Target, a winged helix-turn-helix domain-containing protein from Streptomyces (possibly just one domain of it): MRSDGLMRLLGRTRASVLTQVARHRTQTTSDVANATGITLPSASYQLGVLRDGGLVASRRAGQYVQHSLTALGHRLLDADTGDAIGFRRDTEALV

Starting binder, a 116-residue nanobody: EVQLVESGGGQVETGGSLRLSCQASGSDFEDLTMAWFRQRPGKEREFVATIYMVTRSKTYGSSVKGRFTISRDNAKSTVYLQMNSLKPEDTAVYYCYAKSVFESSWGQGTQVTVSS

Predicted complex (target, then binder):
């Protein structure tokens, strides 16, 4: 994967939202909107797409919805940033 | 754009230790997967170690596993490479590398020389 492959696949806004969700264990939709500089409806839409894709999980916490990264979301972000490093050539496990 | 400043290189005898540091700025450090590479004399740049942005898991090149340790301090926006049991073949310019979803950057490198 090229160094900007995930950004090109998702688009800048959606990639920014995904990265923001990764920063903390849980965040509200308002937290994500404020941090990424987009409107609340836009953040809600982007989080919905990421949830439908299995990258974000959402849970009701009182009157707020909290969002967190799924295991798949964790692996996708690490794979994107790790593949750009040329990882496969030199990462043999030594036991 | 992320900027990287390495430090801690120098000369050391075989069997010695050094700790390299790389301080990142210009981007949120928690969004960065951090890595070390090296270029030995006459050779291509090769992978040394990675610490991932999300899982914090670590991977190492086969020639350094068990001797080198990568770590990060998010409060100081710094990644470290602890190099133990150094050998003459570890002589190289060591480069810090940072990657986010949006960008990547290289440090300018720091020389490590391991003498017999």
């Amino acid at each position: 994967m090229r160094s900007d492959g995930l950004m090109r696949l998702l688009g800048r806004t959606r990639a920014s939202v995904l990265t923001q969700v990764a920063r903390h264990r849980t965040q509200t939709t308002s937290d994500v909107a404020n941090a990424t500089g987009i409107t609340l409806p836009s953040a809600s839409y982007q989080l919905g797409v990421l949830r439908d894709g299995g990258l974000v999980a959402s849970r009701r916490a009182g009157q707020y919805v909290q969002h967190s990264l799924t295991a798949l979301g964790h692996r996708l972000l690490d794979a994107d940033t790790g593949d750009a490093i040329g990882f496969r050539r030199d990462t043999e496990a030594l036991v | 754009e992320v900027q990287l400043v390495e430090s801690g290189g120098g000369q050391v005898e075989t069997g010695g230790s050094l700790r390299l540091s790389c301080q990142a700025s210009g981007s949120d450090f928690e969004d960065l997967t951090m890595a070390w590479f090296r270029q030995r004399p006459g050779k291509e740049r090769e992978f040394v170690a990675t610490i991932y942005m999300v899982t914090r898991s670590k991977t190492y090149g086969s020639s350094v596993k068990g001797r080198f340790t990568i770590s990060r301090d998010n409060a100081k926006s710094t990644v470290y490479l602890q190099m133990n049991s150094l050998k003459p073949e570890d002589t190289a310019v060591y480069y810090c590398y940072a990657k986010s979803v949006f960008e990547s950057s290289w440090g300018q490198g720091t020389q490590v020389t391991v003498s017999s």

The site is mostly helical. It covers target residues from Ser3 to Arg23 and from Leu69 to Arg89, mixing charged, polar and hydrophobic side chains. Numbering runs sequentially along each chain, without an antibody scheme.

Every structure and outcome here is computed rather than measured. Each design is compared with the working design, the best so far. Initially that is the starting nanobody, which has no reliable predicted placement on the target.

## Design 1: positions 97 and 99

Tyr97→Met/Lys99→Trp, both in the binder's CDR3, ranks worse than the start. The pair trades an aromatic ring for a flexible chain and a positive charge for a bulky ring. Neither version docks convincingly, so contacts cannot explain the difference.

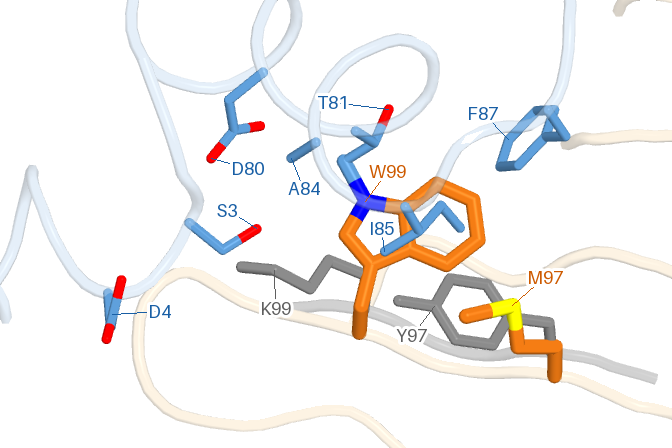
Tyr97→Met/Lys99→Trp with target Ser3, Asp80, Thr81 and Ile85; in all close-ups, old side chains are gray, new ones orange and target residues blue. Dashes in these pictures mark polar contacts in a single prediction; some don't hold up in repeat predictions, and the text doesn't count them.

## Design 2: position 102

Phe102→Val, also in CDR3, is disfavored by the calculation. Valine offers much less hydrophobic surface than phenylalanine, but with the placement still uncertain, no particular lost contact can be blamed.

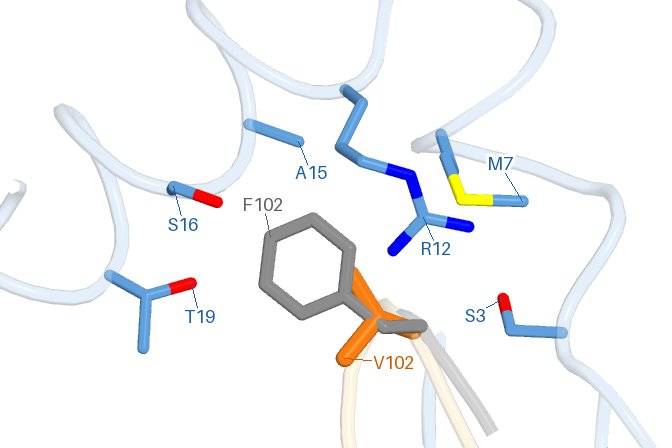
Phe102→Val with target Met7, Arg12, Ala15 and Ser16.

## Design 3: position 100

Ser100→Asp gives a poorer predicted binder. It adds a negative charge to CDR3, and the model again offers no dependable interface in which to interpret it.

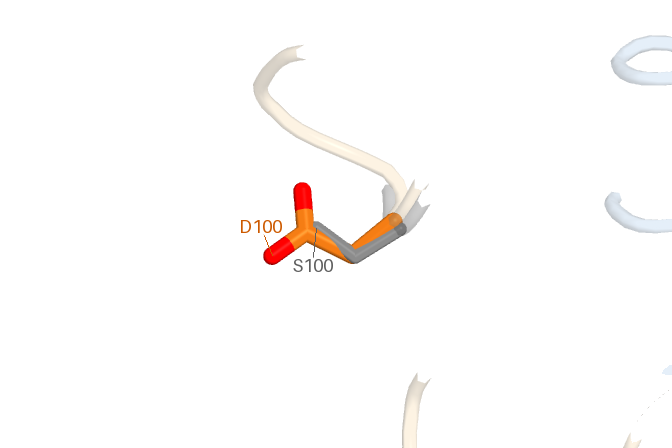
Ser100→Asp, with the old binder laid onto the new pose and no target residue close enough to draw.

## Design 4: position 101

With Val101→Arg, the nanobody ranks worse. A compact hydrophobic CDR3 residue becomes long and positively charged, and the docking remains unresolved. The starting sequence is still the working design.

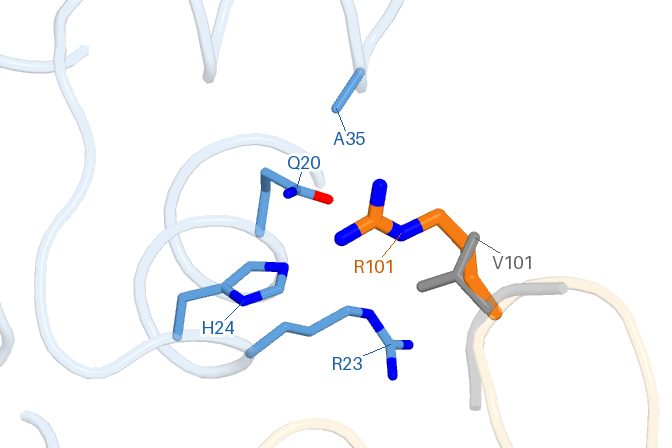
Val101→Arg with target Gln20, Arg23 and His24, the old binder laid onto the new pose.

## Design 5: positions 28 and 55

Asp28→Asn/Thr55→Ser improves the modelled interface and becomes the working design. There is now a credible placement. In CDR1, Asn28 rests against target Arg23. In CDR2, Ser55 hydrogen-bonds to target Asp78 through both its backbone and its side chain.

A backbone NH and a small hydroxyl are a familiar way to hold a carboxylate, and losing threonine's methyl may ease that fit. Since the replacements arrive together, neither can take the credit alone.

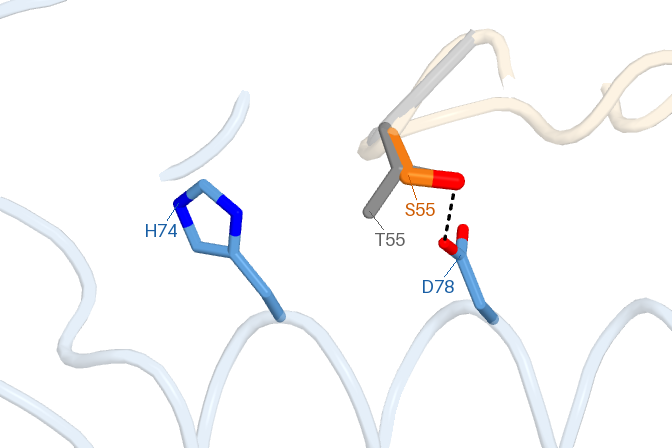
Thr55→Ser with target His74 and Asp78.

## Design 6: position 54

Val54→Leu, in CDR2, leaves the ranking essentially unchanged and is not kept. Valine lies against target His74, Leu77 and Asp78. The longer leucine reaches Ala22 and gives up the packing against Asp78, while preserving the backbone hydrogen bond to it.

Elsewhere, binder Phe47 meets target Phe87 and binder Lys99 meets target Ala84. New contacts do not necessarily add up to a better prediction.

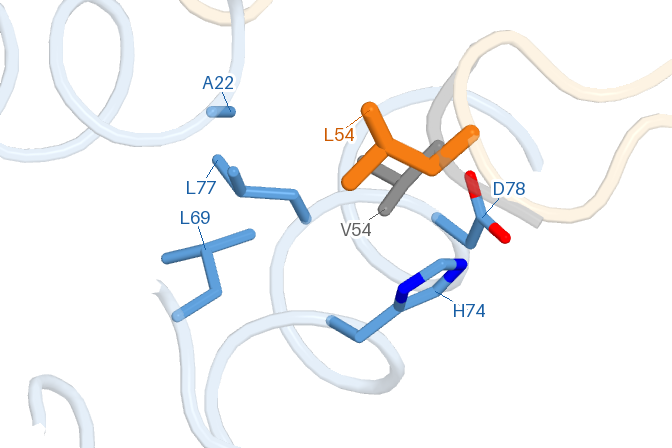
Val54→Leu with target Ala22, His74, Leu77 and Asp78.

## Design 7: position 31

Asp31→Thr, in CDR1, makes no clear difference to predicted binding, so aspartate stays. Asp31 forms a salt bridge with target Arg23, whereas threonine only leans on it. However, binder Glu30 takes over the salt bridge, which may be why removing the charge costs nothing apparent.

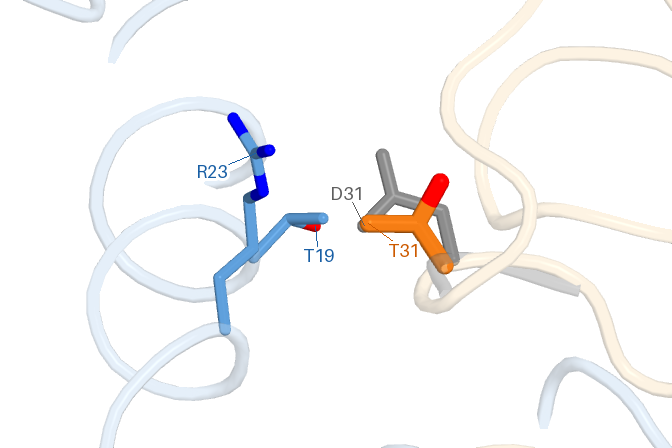
Asp31→Thr with target Thr19 and Arg23.

## Design 8: positions 30 and 54

Glu30→Ser/Val54→Leu is a better predicted binder and is carried forward. Leu54 again adds target Ala22 to its contacts with His74 and Leu77, and retains the backbone bond to Asp78. CDR1 position 30 only grazes target Arg23, as either glutamate or serine.

Leucine alone was neutral on the same background, so the gain seems to need Ser30, by itself or in combination. The contacts do not reveal why.

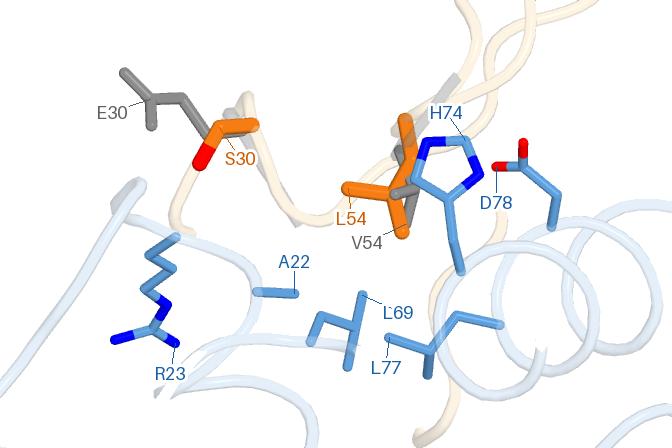
Glu30→Ser/Val54→Leu with target Ala22, Arg23, His74 and Leu77.

## Design 9: positions 55 and 97

Ser55→Asn/Tyr97→Phe makes the modelled interface deteriorate sharply, and both are dropped. Asn55 still hydrogen-bonds to target Asp78, but the backbone bonds from binder positions 54 and 55 disappear. Binder Met53 also loses target Thr81. Phe97 sits against target Ile85 just as tyrosine does.

The visible damage is in CDR2, suggesting that the larger asparagine displaces the loop, though a cost from losing tyrosine's hydroxyl cannot be excluded.

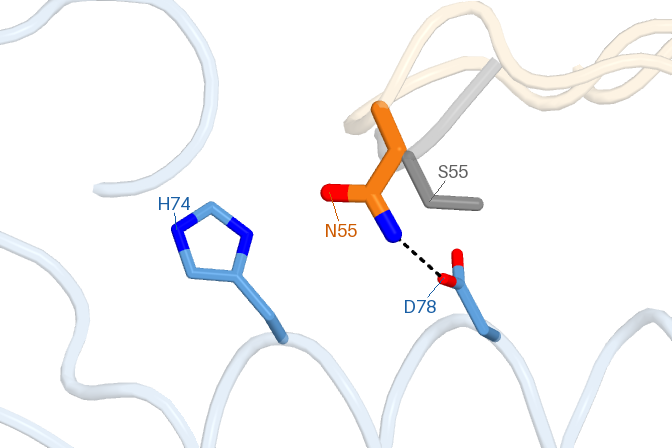
Ser55→Asn with target His74 and Asp78.

## Design 10: position 28

Asn28→Val is predicted to strengthen binding greatly, and it joins the working design. Both side chains lie against target Arg23, so the contacts alone do not explain the size of the gain. Valine may fit the hydrocarbon part of the arginine better, or its branched shape may steady CDR1.

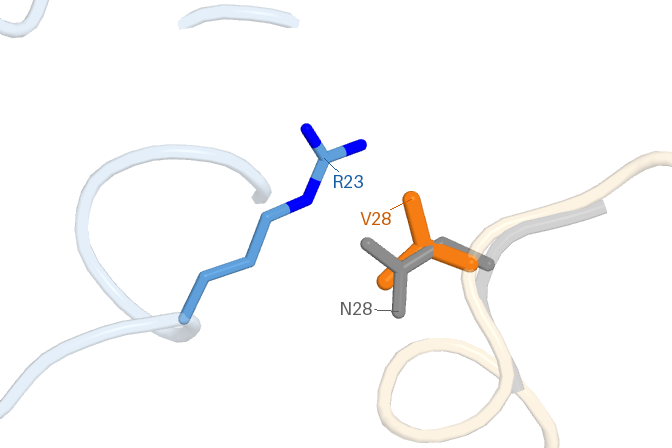
Asn28→Val with target Arg23.

## Design 11: positions 97 and 100

Tyr97→Leu/Ser100→Asn ranks far worse and is discarded. Where tyrosine covers target Ile85, leucine contacts Phe87 instead. Position 100 scarcely reaches target Thr81 in either form. Binder Phe47 also loses Ile85 and binder Tyr52 loses its hydrogen bond to target Asp83, although Leu54 gains contact with Asp78.

The ring at 97 may help seat the target's Ile85 region, but this pair does not separate its effect from that of Asn100.

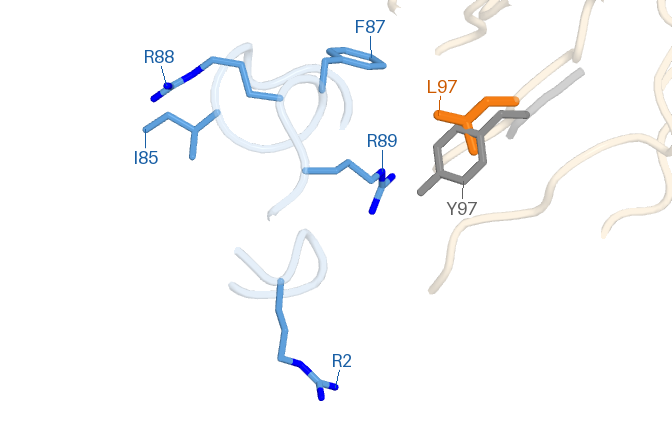
Tyr97→Leu with target Ile85, Phe87 and Arg88.

## Design 12: positions 28 and 102

Val28→Pro/Phe102→Val is strongly disfavored by the calculation, leaving the working design as it is. Pro28 still touches target Arg23. Phe102 spans target Met7, Arg12, Ala15 and Ser16, while valine reaches only Met7. Binder Leu54 picks up contact with Asp78.

The vacated patch is a plausible cause, consistent with Phe102→Val alone ranking worse in design 2. Proline's restricted backbone could also contribute.

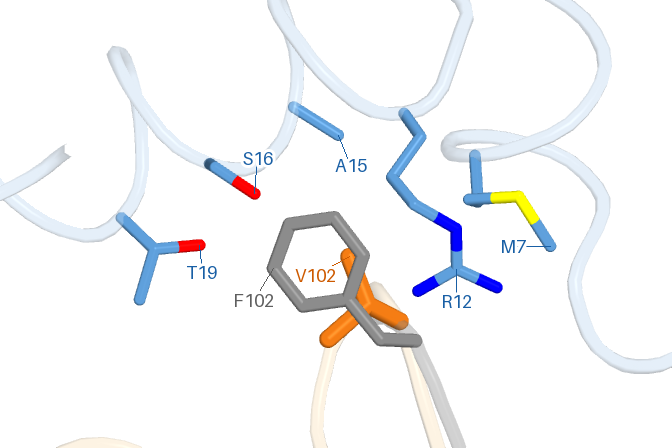
Phe102→Val with target Met7, Arg12, Ala15 and Ser16.

## Design 13: positions 35 and 54

Ala35→Val/Leu54→Val yields a much poorer predicted binder and is set aside. Ala35, in CDR1, nestles against target Ile85, but the larger valine holds no consistent contact. Val54 exchanges target Ala22 for Asp78.

The surrounding interface rearranges. Binder Phe47 loses Ile85 and Tyr52 loses its bond to Asp83. Meanwhile, binder Phe37 and Trp106 meet target Phe87, and Lys99 forms a salt bridge with target Asp80. Since valine and leucine at 54 were comparable earlier, crowding at 35 is the likelier explanation, though it is not tested alone.

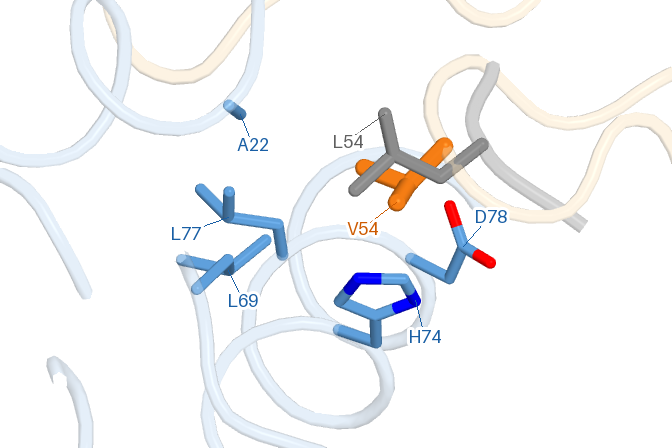
Leu54→Val with target Ala22, His74, Leu77 and Asp78.

## Design 14: position 32

Leu32→Tyr is favored by the calculation, and this version becomes the working design. Neither side chain at this CDR1 position maintains contact with the target. Any benefit is presumably indirect, perhaps through support for the loop that presents binder Asp31 and Thr33.

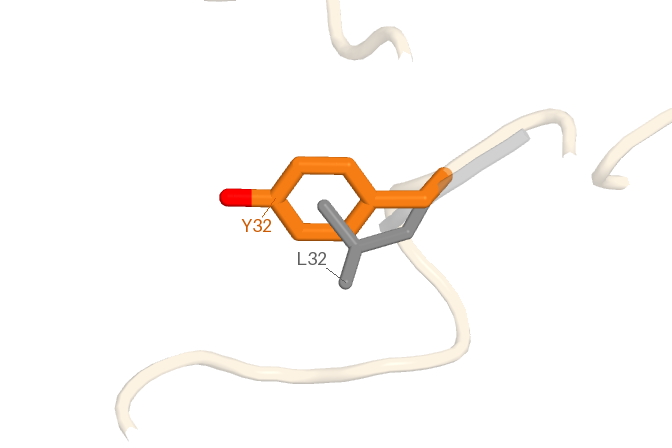
Leu32→Tyr, with no target residue close enough to draw.

## Design 15: positions 33 and 54

With Thr33→Glu/Leu54→Val, the modelled interface deteriorates severely, and neither replacement is retained. Beforehand, CDR1 Thr33 hydrogen-bonds to target Thr81 and fits against Thr81 and Gly82, while Leu54 covers Ala22, His74 and Leu77. Afterwards, the nanobody has no trustworthy placement at all.

Earlier designs dock with Val54, so suspicion falls on glutamate. It would bring a long, charged side chain into a snug spot near the target's acidic residues.

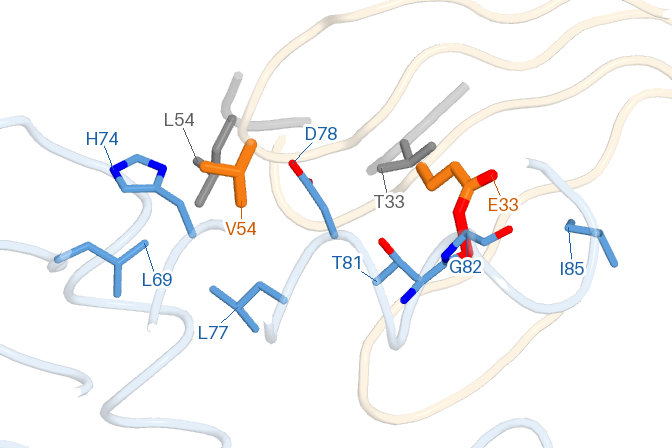
Thr33→Glu/Leu54→Val with target His74, Leu77, Thr81 and Gly82.

## Design 16: position 55

Ser55→Val is predicted to weaken binding substantially, so serine remains. Valine keeps the backbone hydrogen bond to target Asp78 but replaces the side-chain bond with simple packing, and binder Leu54 also comes against Asp78.

This single replacement supports a role for the serine hydroxyl. A carboxylate covered by hydrocarbon loses access to water without gaining a polar partner.

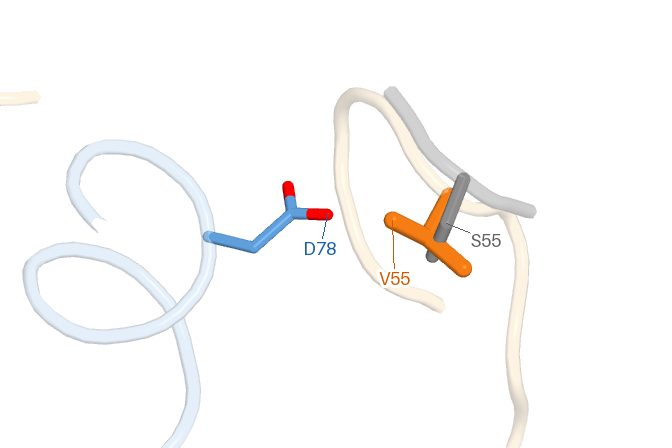
Ser55→Val with target Asp78.

## Design 17: position 33

Thr33→Ile ranks far worse and is not adopted. Isoleucine touches target Thr81 and Ile85, but loses the hydrogen bond to Thr81 and the contact with Gly82. Binder Ala35 and Phe37 both lose Ile85, and Phe47 loses Gly86, while Leu54 gains Asp78.

Isoleucine keeps threonine's branching but adds bulk and lacks its hydroxyl. Together with the glutamate result, this suggests that the position needs a small, uncharged hydrogen-bonding residue.

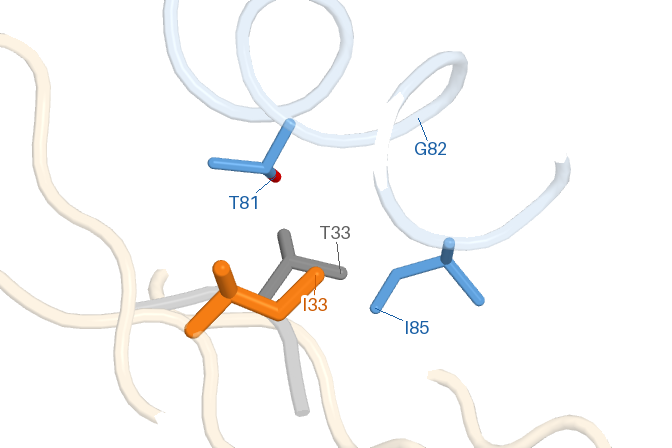
Thr33→Ile with target Thr81, Gly82 and Ile85.

## The overall result and what the target wants

Design 14 is the best overall. It carries Asp28→Val/Glu30→Ser/Leu32→Tyr/Val54→Leu/Thr55→Ser, ranks far better than the start and has a confidently predicted interface.

Final sequence: EVQLVESGGGQVETGGSLRLSCQASGSVFSDYTMAWFRQRPGKEREFVATIYMLSRSKTYGSSVKGRFTISRDNAKSTVYLQMNSLKPEDTAVYYCYAKSVFESSWGQGTQVTVSS

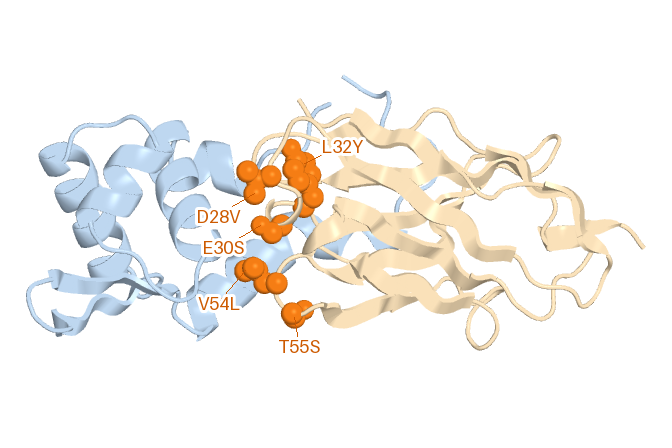
The final complex, with the target pale blue, the binder pale orange and side chains that differ from the start as orange spheres.

The predictions favor small, polar side chains facing target Asp78 through Gly82. Binder Ser55 holds Asp78, helped by the backbone of residues 54 and 55, and Thr33 bonds to Thr81. Enlarging either residue or making it hydrophobic fares poorly in the designs tried. Nearby, binder Tyr52 hydrogen-bonds to Asp83 and the Gly82 backbone, while Met53 and Leu54 cover Leu77.

Target Ile85 is enclosed by binder Ala35, Thr50, Tyr97 and the framework residues Phe37 and Phe47. The models appear to prefer a small residue at 35 and tyrosine at 97, although both were changed only in pairs. Designs that trade Ile85 contacts for Phe87 rank much worse.

At the target's N-terminal end, the predictions favor a large aromatic at binder position 102 across Met7, Arg12, Ala15 and Ser16. Beside it, hydrophobic Val101 meets Leu6 and Met7, and Lys99 bonds to the Ser3 backbone. Target Arg23 is paired with binder Asp31 and flanked by Val28, which is strongly preferred to asparagine. Ser30 and Tyr32 accompany gains with little or no direct contact.

The changes to avoid, by these predictions, are extra bulk at 33, 35 or 55, a smaller side chain at 102, and any replacement that gains peripheral contacts by disturbing the fit around target Asp78, Thr81 and Ile85.